# A minibinder for the Francisellaceae arginine repressor

The target was the arginine repressor from Francisellaceae.

Target sequence: MSNQDIEYDLQQLILSKEFSSQNDMCNILYQLGYKVSQSKVNRLLKKVGAIKVKNSKGILVYKIPNEPAPPMITDNIGSLITSIKANEVMVTIETAPGSAQLIARVLDYNKKSFEIIGIVAGDDTLFISPSSIKNINKLQKNIENFLLSK

Starting binder sequence: SDESPEEFIARLRREMEAIAARGSSDAVDRELAIVWVRDGRLFRERYPGEGLEQLERIREYFRNR

Computed backbone of the complex, before any changes:
Amino acid sequence: MSNQDIEYDLQQLILSKEFSSQNDMCNILYQLGYKVSQSKVNRLLKKVGAIKVKNSKGILVYKIPNEPAPPMITDNIGSLITSIKANEVMVTIETAPGSAQLIARVLDYNKKSFEIIGIVAGDDTLFISPSSIKNINKLQKNIENFLLSK
Amino acid sequence: SDESPEEFIARLRREMEAIAARGSSDAVDRELAIVWVRDGRLFRERYPGEGLEQLERIREYFRNR
Repeated sequence: MSNQDIEYDLQQLILSKEFSSQNDMCNILYQLGYKVSQSKVNRLLKKVGAIKVKNSKGILVYKIPNEPAPPMITDNIGSLITSIKANEVMVTIETAPGSAQLIARVLDYNKKSFEIIGIVAGDDTLFISPSSIKNINKLQKNIENFLLSK
Repeated sequence: SDESPEEFIARLRREMEAIAARGSSDAVDRELAIVWVRDGRLFRERYPGEGLEQLERIREYFRNR
């Protein structure tokens, strides 16, 4: 089994159950067929971006934030956007040259919050496929509020 | 002769329902997570690029119960 396999399985474990203990995760990884120390698990947790946060019961548990957003440049991301438009089925964003992939990654980080099922990005254009076309204009407004806010 | 992606998903769901029927405990939740991760890996290896949304719905259902 490769390091990519164990890293992916650790991510999936954290998405499936709230863990407060690295030892518990280590034991489960052992049951999954991996031979890893707690020090390896600690390094893997850092690599996947897991952080300890309080859950609804006040217990510190490991969570992975949604898929990585580009750090720190979200404050200026609106300056890269030249238009946001929608038809009946999709939202289309035009960007500065070379910027569409960055914006797609930011939106993908928030995919479930916006009810987006897919994003295709080229060099300066991205298409956003909604979970439902019923509220396409609300989706467009939510994306505009997110990307164009100060 | 081989199991279809849909048959695999149905079997996985039945297995997890049987585990969940034992009750609501940390031990049951741990077992559900192990089964989902292990069989999710097998599914993705056997049927690359198929049924990933269905796997996600299984995870969400059992996590939120």

All structures and mutation effects described here were computed, not measured by experiment.

## The middle of the binder's second helix

The first candidate changed binder Gly40 to Leu. The glycine had made no lasting contact with the target. For this variant, the interface was predicted to bind better, and the mutation was kept. Leu40 rested against target Tyr8 and Gln12, probably covering surface that glycine left bare. Leucine also suits a helix better than glycine does.

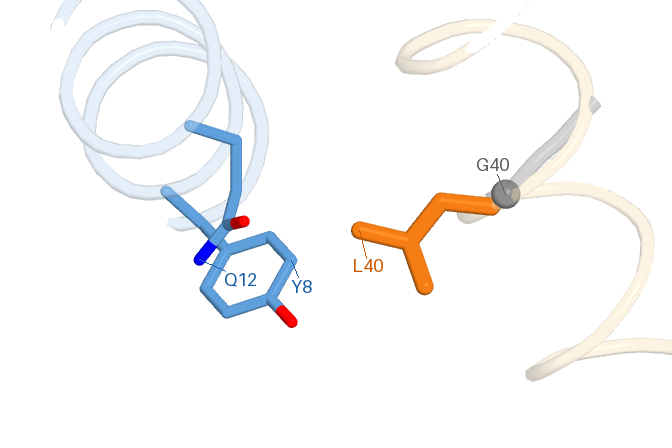
Gly40 to Leu, with the old residue in gray, the new one in orange, and target Tyr8 and Gln12 in blue. Here and below, any dashes link polar atoms that lie close in one sampled model; the discussion ignores those that don't recur across predictions.

Next came Val37 to Lys, at a binder position nestled among target Asp9, Gln12, Leu13 and Leu32. Predicted binding strength was far lower than for the best design so far, so valine stayed. No reliable binding arrangement emerged. Despite the nearby aspartate, a long, charged side chain probably fitted poorly against the leucines.

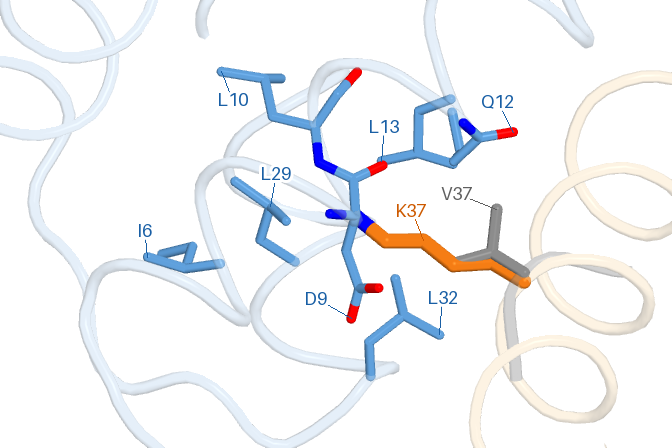
Val37 to Lys, among target residues including Asp9, Gln12, Leu13 and Leu32.

## Charged binder residues around target Leu15 to Lys17

One candidate combined Asp26 to Gln with Arg59 to Leu. Binder Asp26 had formed a salt bridge with target Lys17, close to the like charge of target Asp24. Arg59, on the binder's third helix, had hydrogen-bonded to target Gln12 and Tyr109 and lain against Leu15, Ser16 and Tyr109. This sequence was predicted to bind more loosely and was dropped. Gln26 only grazed target Asp24, while Leu59 still met Leu15 and Ser16 but made no hydrogen bonds. Gains elsewhere, including a salt bridge from binder Asp29 to target Lys17, apparently did not compensate. Either mutation could have been responsible.

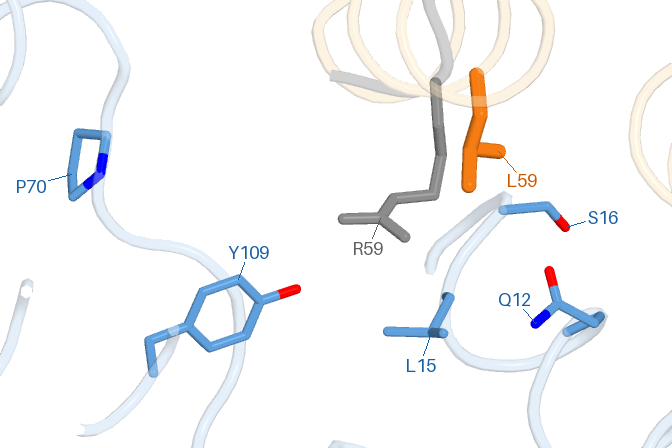
Arg59 to Leu, near target Gln12, Leu15, Ser16 and Tyr109.

Another paired Arg59 to His with Arg63 to Asp. Binder Arg63 had hydrogen-bonded to the target's Leu15 backbone, touched Ser16 and formed a salt bridge with Glu18, while sitting near target Lys63. The modelled interface bound far worse, and both arginines stayed. The binder could not be placed with confidence, perhaps because the shorter side chains could not reach the arginines' partners.

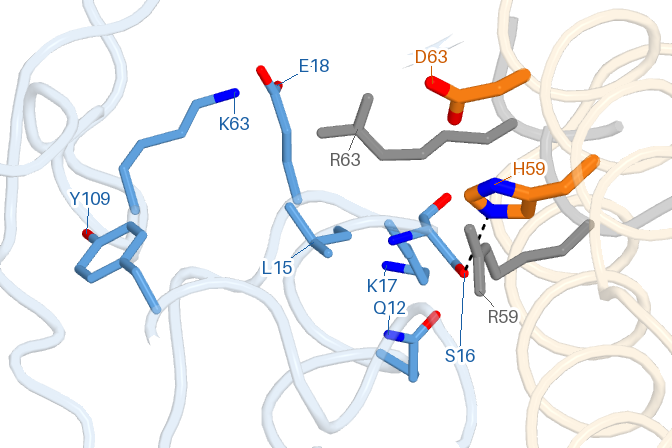
Arg59 to His and Arg63 to Asp, near target Gln12, Leu15, Ser16, Glu18 and Lys63.

Arg59 to Phe then altered only the binder residue reaching target Gln12 and Tyr109. Computed binding strength fell far below that of the best design so far, and the mutation was discarded. No dependable complex was found. A phenyl ring offers bulk but cannot reproduce arginine's hydrogen bonds, which may explain the loss.

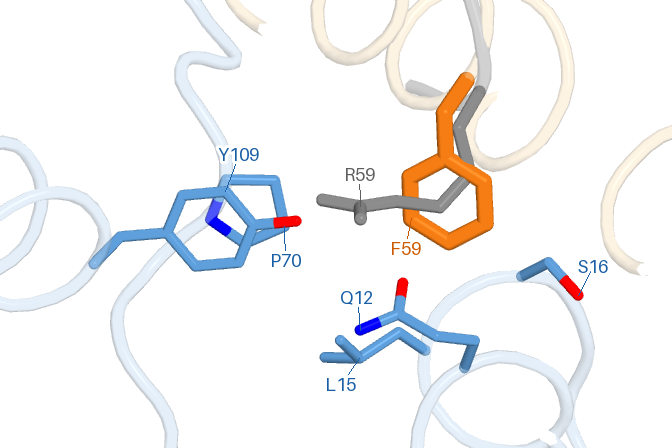
Arg59 to Phe, near target Gln12, Leu15, Ser16 and Tyr109.

## The surface at target Lys17 and Ile28

The next mutation was Arg30 to Ser, on the binder's second helix. The arginine had leaned on target Lys17 and Ile28 and formed a salt bridge with Asp24. The sequence containing serine was predicted to bind more tightly and became the best design so far. Ser30 still touched target Lys17 and Ile28 but lacked the salt bridge. The contacts did not explain the gain, though a small side chain may have been easier to accommodate.

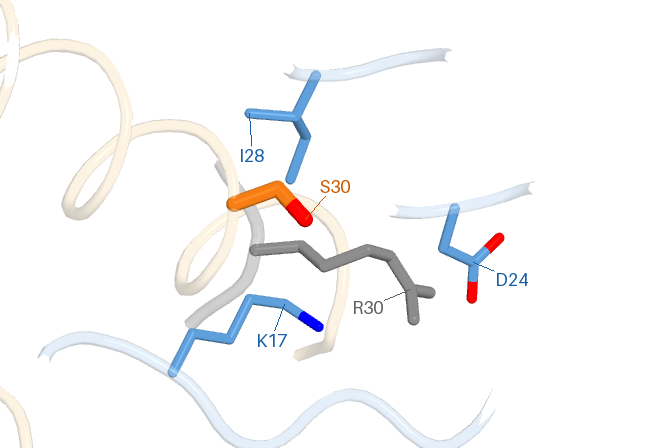
Arg30 to Ser, beside target Lys17, Asp24 and Ile28.

Ser30 to Trp followed, at the same spot against target Lys17 and Ile28. This interface was predicted to bind worse, so serine remained. Trp30 additionally reached target Phe19 and Met25, but the binder shifted. The large ring probably pushed it from a better position, so extra contacts need not mean a better fit.

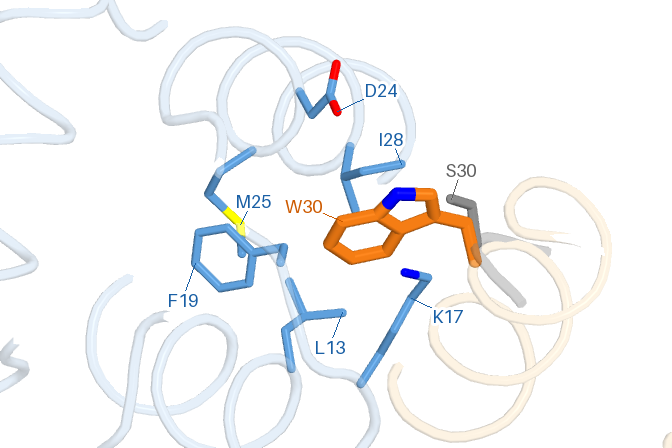
Ser30 to Trp, beside target Lys17, Phe19, Met25 and Ile28.

## Along the binder's second and third helices

Ile58 to Leu changed a third-helix residue with no persistent target contact. Expected binding strength was about level with the best design so far, and isoleucine was retained. Leu58 did not engage the target either, consistent with a mild exchange outside the interface.

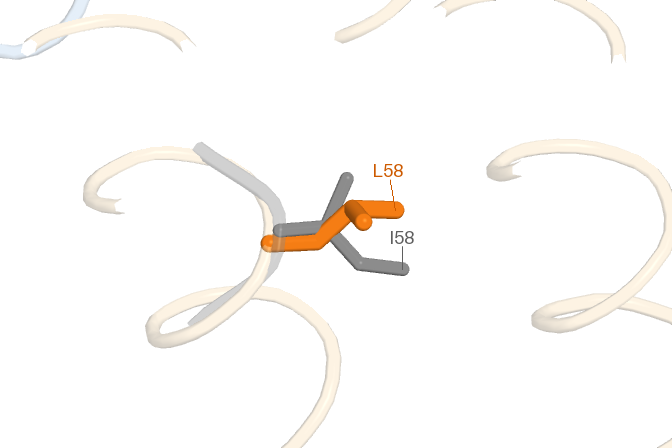
Ile58 to Leu, with no target residue close enough to show.

Val37 to Phe came together with Gln54 to Glu. Binder Val37 had sat among target Asp9, Gln12, Leu13 and Leu32, whereas Gln54 had no regular partner on the target. The sequence was predicted to bind far more loosely and was set aside. It had no convincing placement. Crowding by the ring at position 37 was a plausible cause, although the mutations were not tested separately.

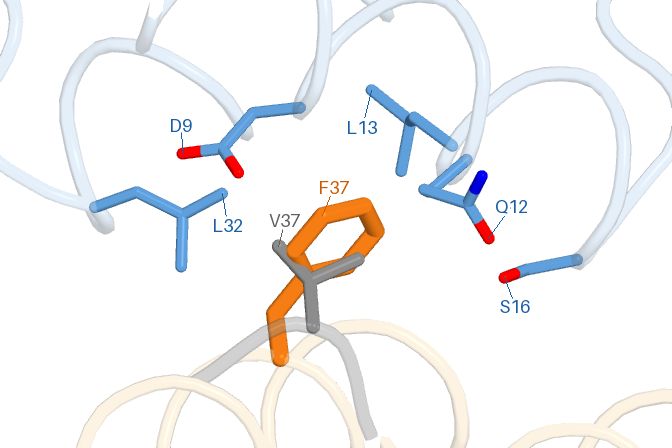
Val37 to Phe, among target Asp9, Gln12, Leu13, Ser16 and Leu32.

The next candidate joined Leu40 to Gly with Leu52 to Asp. Binder Leu40 had covered target Tyr8 and Gln12, and Leu52 had just brushed Tyr8. The computed interface bound far worse, so both leucines stayed. No reliable complex emerged. Because the starting design had formed an interface with Gly40, the new charge at position 52 may have added to the cost of the lost packing.

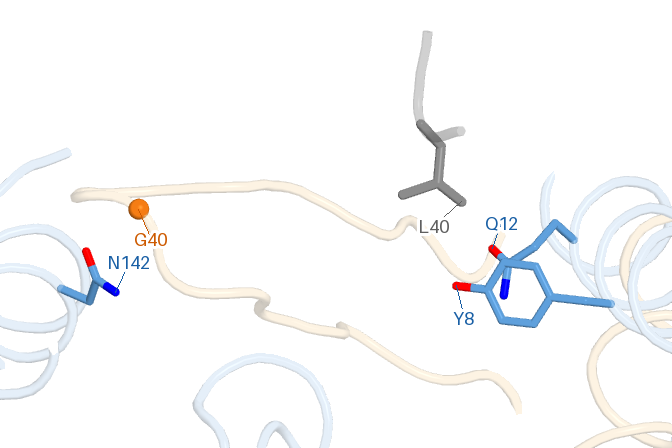
Leu40 to Gly, near target Tyr8, Gln12 and Asn142.

Trp36 to Tyr was tried with Glu53 to Lys. Binder Trp36 had lightly touched target Gln12 and Ser16, and Glu53 had made no stable contact. Predicted binding strength was higher than for the best design so far, and both mutations were carried forward. Tyr36 kept the same light touch, and Lys53 found no steady partner. Elsewhere, binder Arg63 gained a hydrogen bond to the target's Ile14 backbone and contact with Lys17, while binder Arg41 lost its salt bridge to target Asp9 and hydrogen bond to Tyr34. A subtle rearrangement may have helped, but neither mutation could be credited alone.

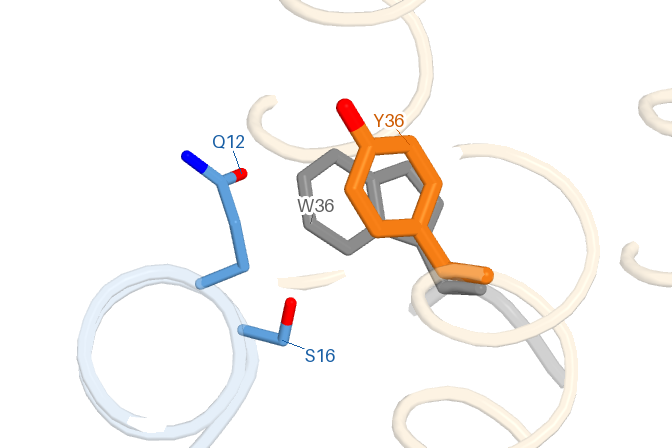
Trp36 to Tyr, beside target Gln12 and Ser16.

Tyr36 to Ala was then paired with Arg44 to Leu. Binder Tyr36 had skimmed target Gln12 and Ser16, and Arg44 had rested on target Tyr8. This sequence was expected to bind far more loosely and was not kept. Its position on the target was uncertain. Either smaller side chain might have removed support along this face of the helix.

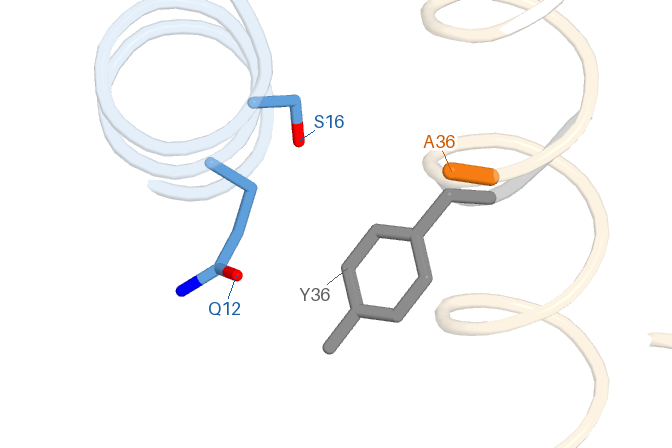
Tyr36 to Ala, beside target Gln12 and Ser16.

Arg38 to Val replaced a binder side chain lying against target Leu32. The interface was predicted to bind worse, and arginine stayed. Val38 scarcely reached that leucine, although binder Arg41 regained its salt bridge with target Asp9. Arginine's long hydrocarbon stem probably supplied packing that valine was too short to match.

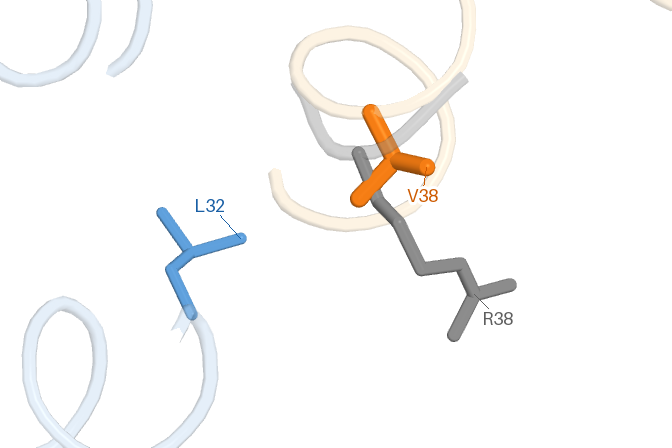
Arg38 to Val, next to target Leu32.

## The interface around target Leu15 and Ser16

Arg59 to Leu was now tried alone. In this background, binder Arg59 had hydrogen-bonded to target Gln12 and pressed against Leu15 and Ser16. Modelled binding strength was far lower than for the best design so far, and the mutation was dropped. Leu59 kept the packing but lost the hydrogen bond. The binder also moved, and its Arg63 lost contact with target Ile14 and Lys17, suggesting that Arg59's polar tip helped position the helix.

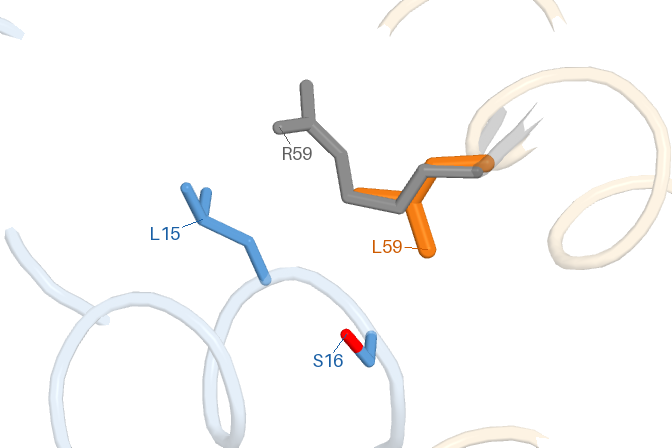
Arg59 to Leu, beside target Leu15 and Ser16.

Another candidate combined Asp26 to Tyr with Ala33 to His. Binder Asp26 had paired with target Lys17, while Ala33 had sat just within reach of target Leu13, Ser16 and Lys17. The sequence was predicted to bind far more loosely, and neither mutation was retained. No trustworthy arrangement was found. Loss of the salt bridge, crowding at position 33, or both could have been the cause.

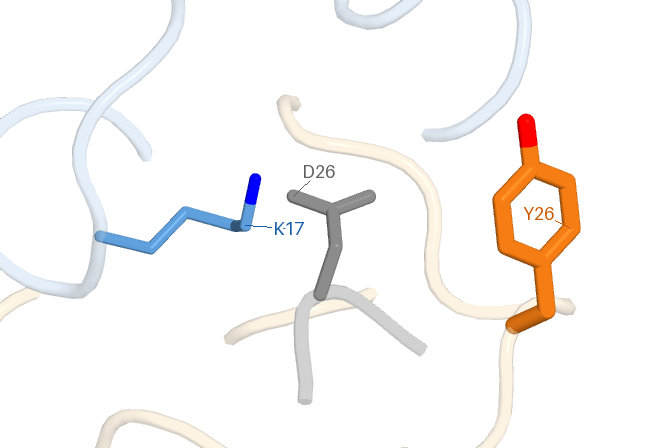
Asp26 to Tyr, near target Lys17.

Arg59 to Phe returned in the updated binder, replacing the arginine that met target Gln12, Leu15 and Ser16. The computed interface again bound far worse, so Arg59 stayed. The binder had no reliable placement, reinforcing the inference that hydrophobic bulk could not substitute for arginine's reach and hydrogen bonding.

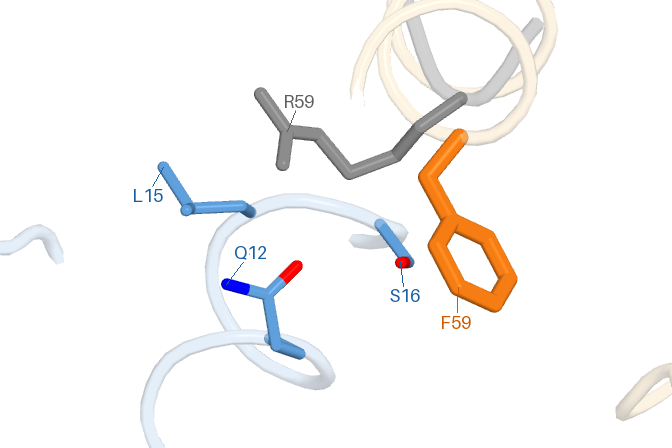
Arg59 to Phe, near target Gln12, Leu15 and Ser16.

Glu60 to Asp shortened a binder side chain that had grazed target Leu15. Predicted binding strength was roughly level with the best design so far, and glutamate was retained. Asp60 made no lasting target contact, while binder Arg41 recovered its links to target Asp9 and Tyr34. The faint contact at position 60 probably mattered little.

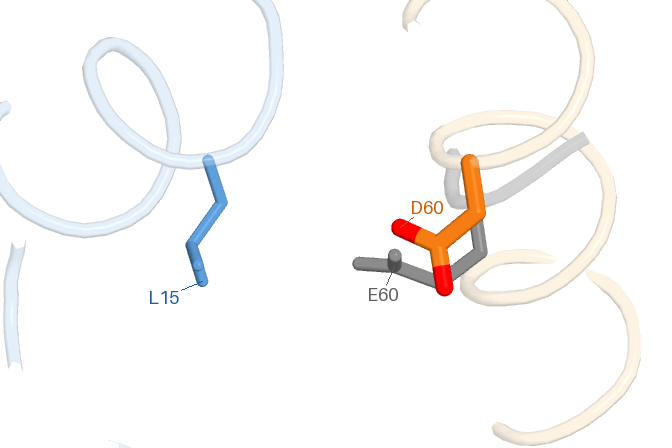
Glu60 to Asp, near target Leu15.

## The whole interface

The overall best design carried Arg30 to Ser, Trp36 to Tyr, Gly40 to Leu and Glu53 to Lys, and was predicted to bind far better than the start.

Final binder sequence: SDESPEEFIARLRREMEAIAARGSSDAVDSELAIVYVRDLRLFRERYPGEGLKQLERIREYFRNR

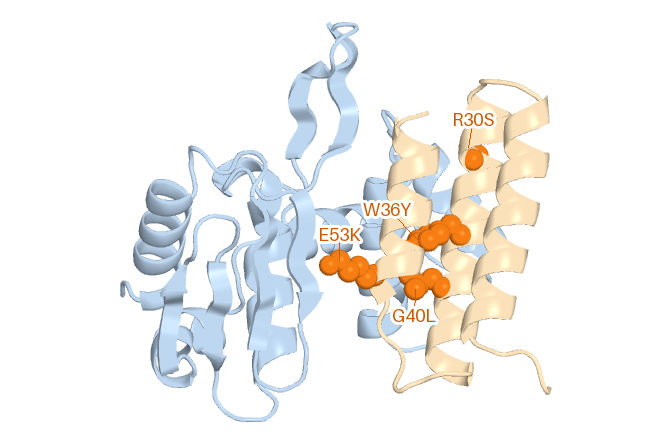
The final complex, with the target in pale blue, the binder in pale orange and the mutated side chains as orange spheres.

On the binder's second helix, the predictions favored a compact hydrophobic Val37 against target Leu13 and Leu32, a leucine at position 40 over target Tyr8 and Gln12, a long side chain at 38 and a small one at 30. On the third helix, they favored Arg59, combining packing with a hydrogen bond to target Gln12. Binder Arg63 bonded to the target backbone, Asp26 paired with target Lys17, and Arg44 rested on target Tyr8, although these positions, like the favored Tyr36 and Lys53, were changed only in combinations.

The predictions argued against lysine at binder position 37, tryptophan at 30, valine at 38 and hydrophobic replacements at 59. More tentatively, from paired mutations, they also argued against bulky rings at positions 26, 33 and 37.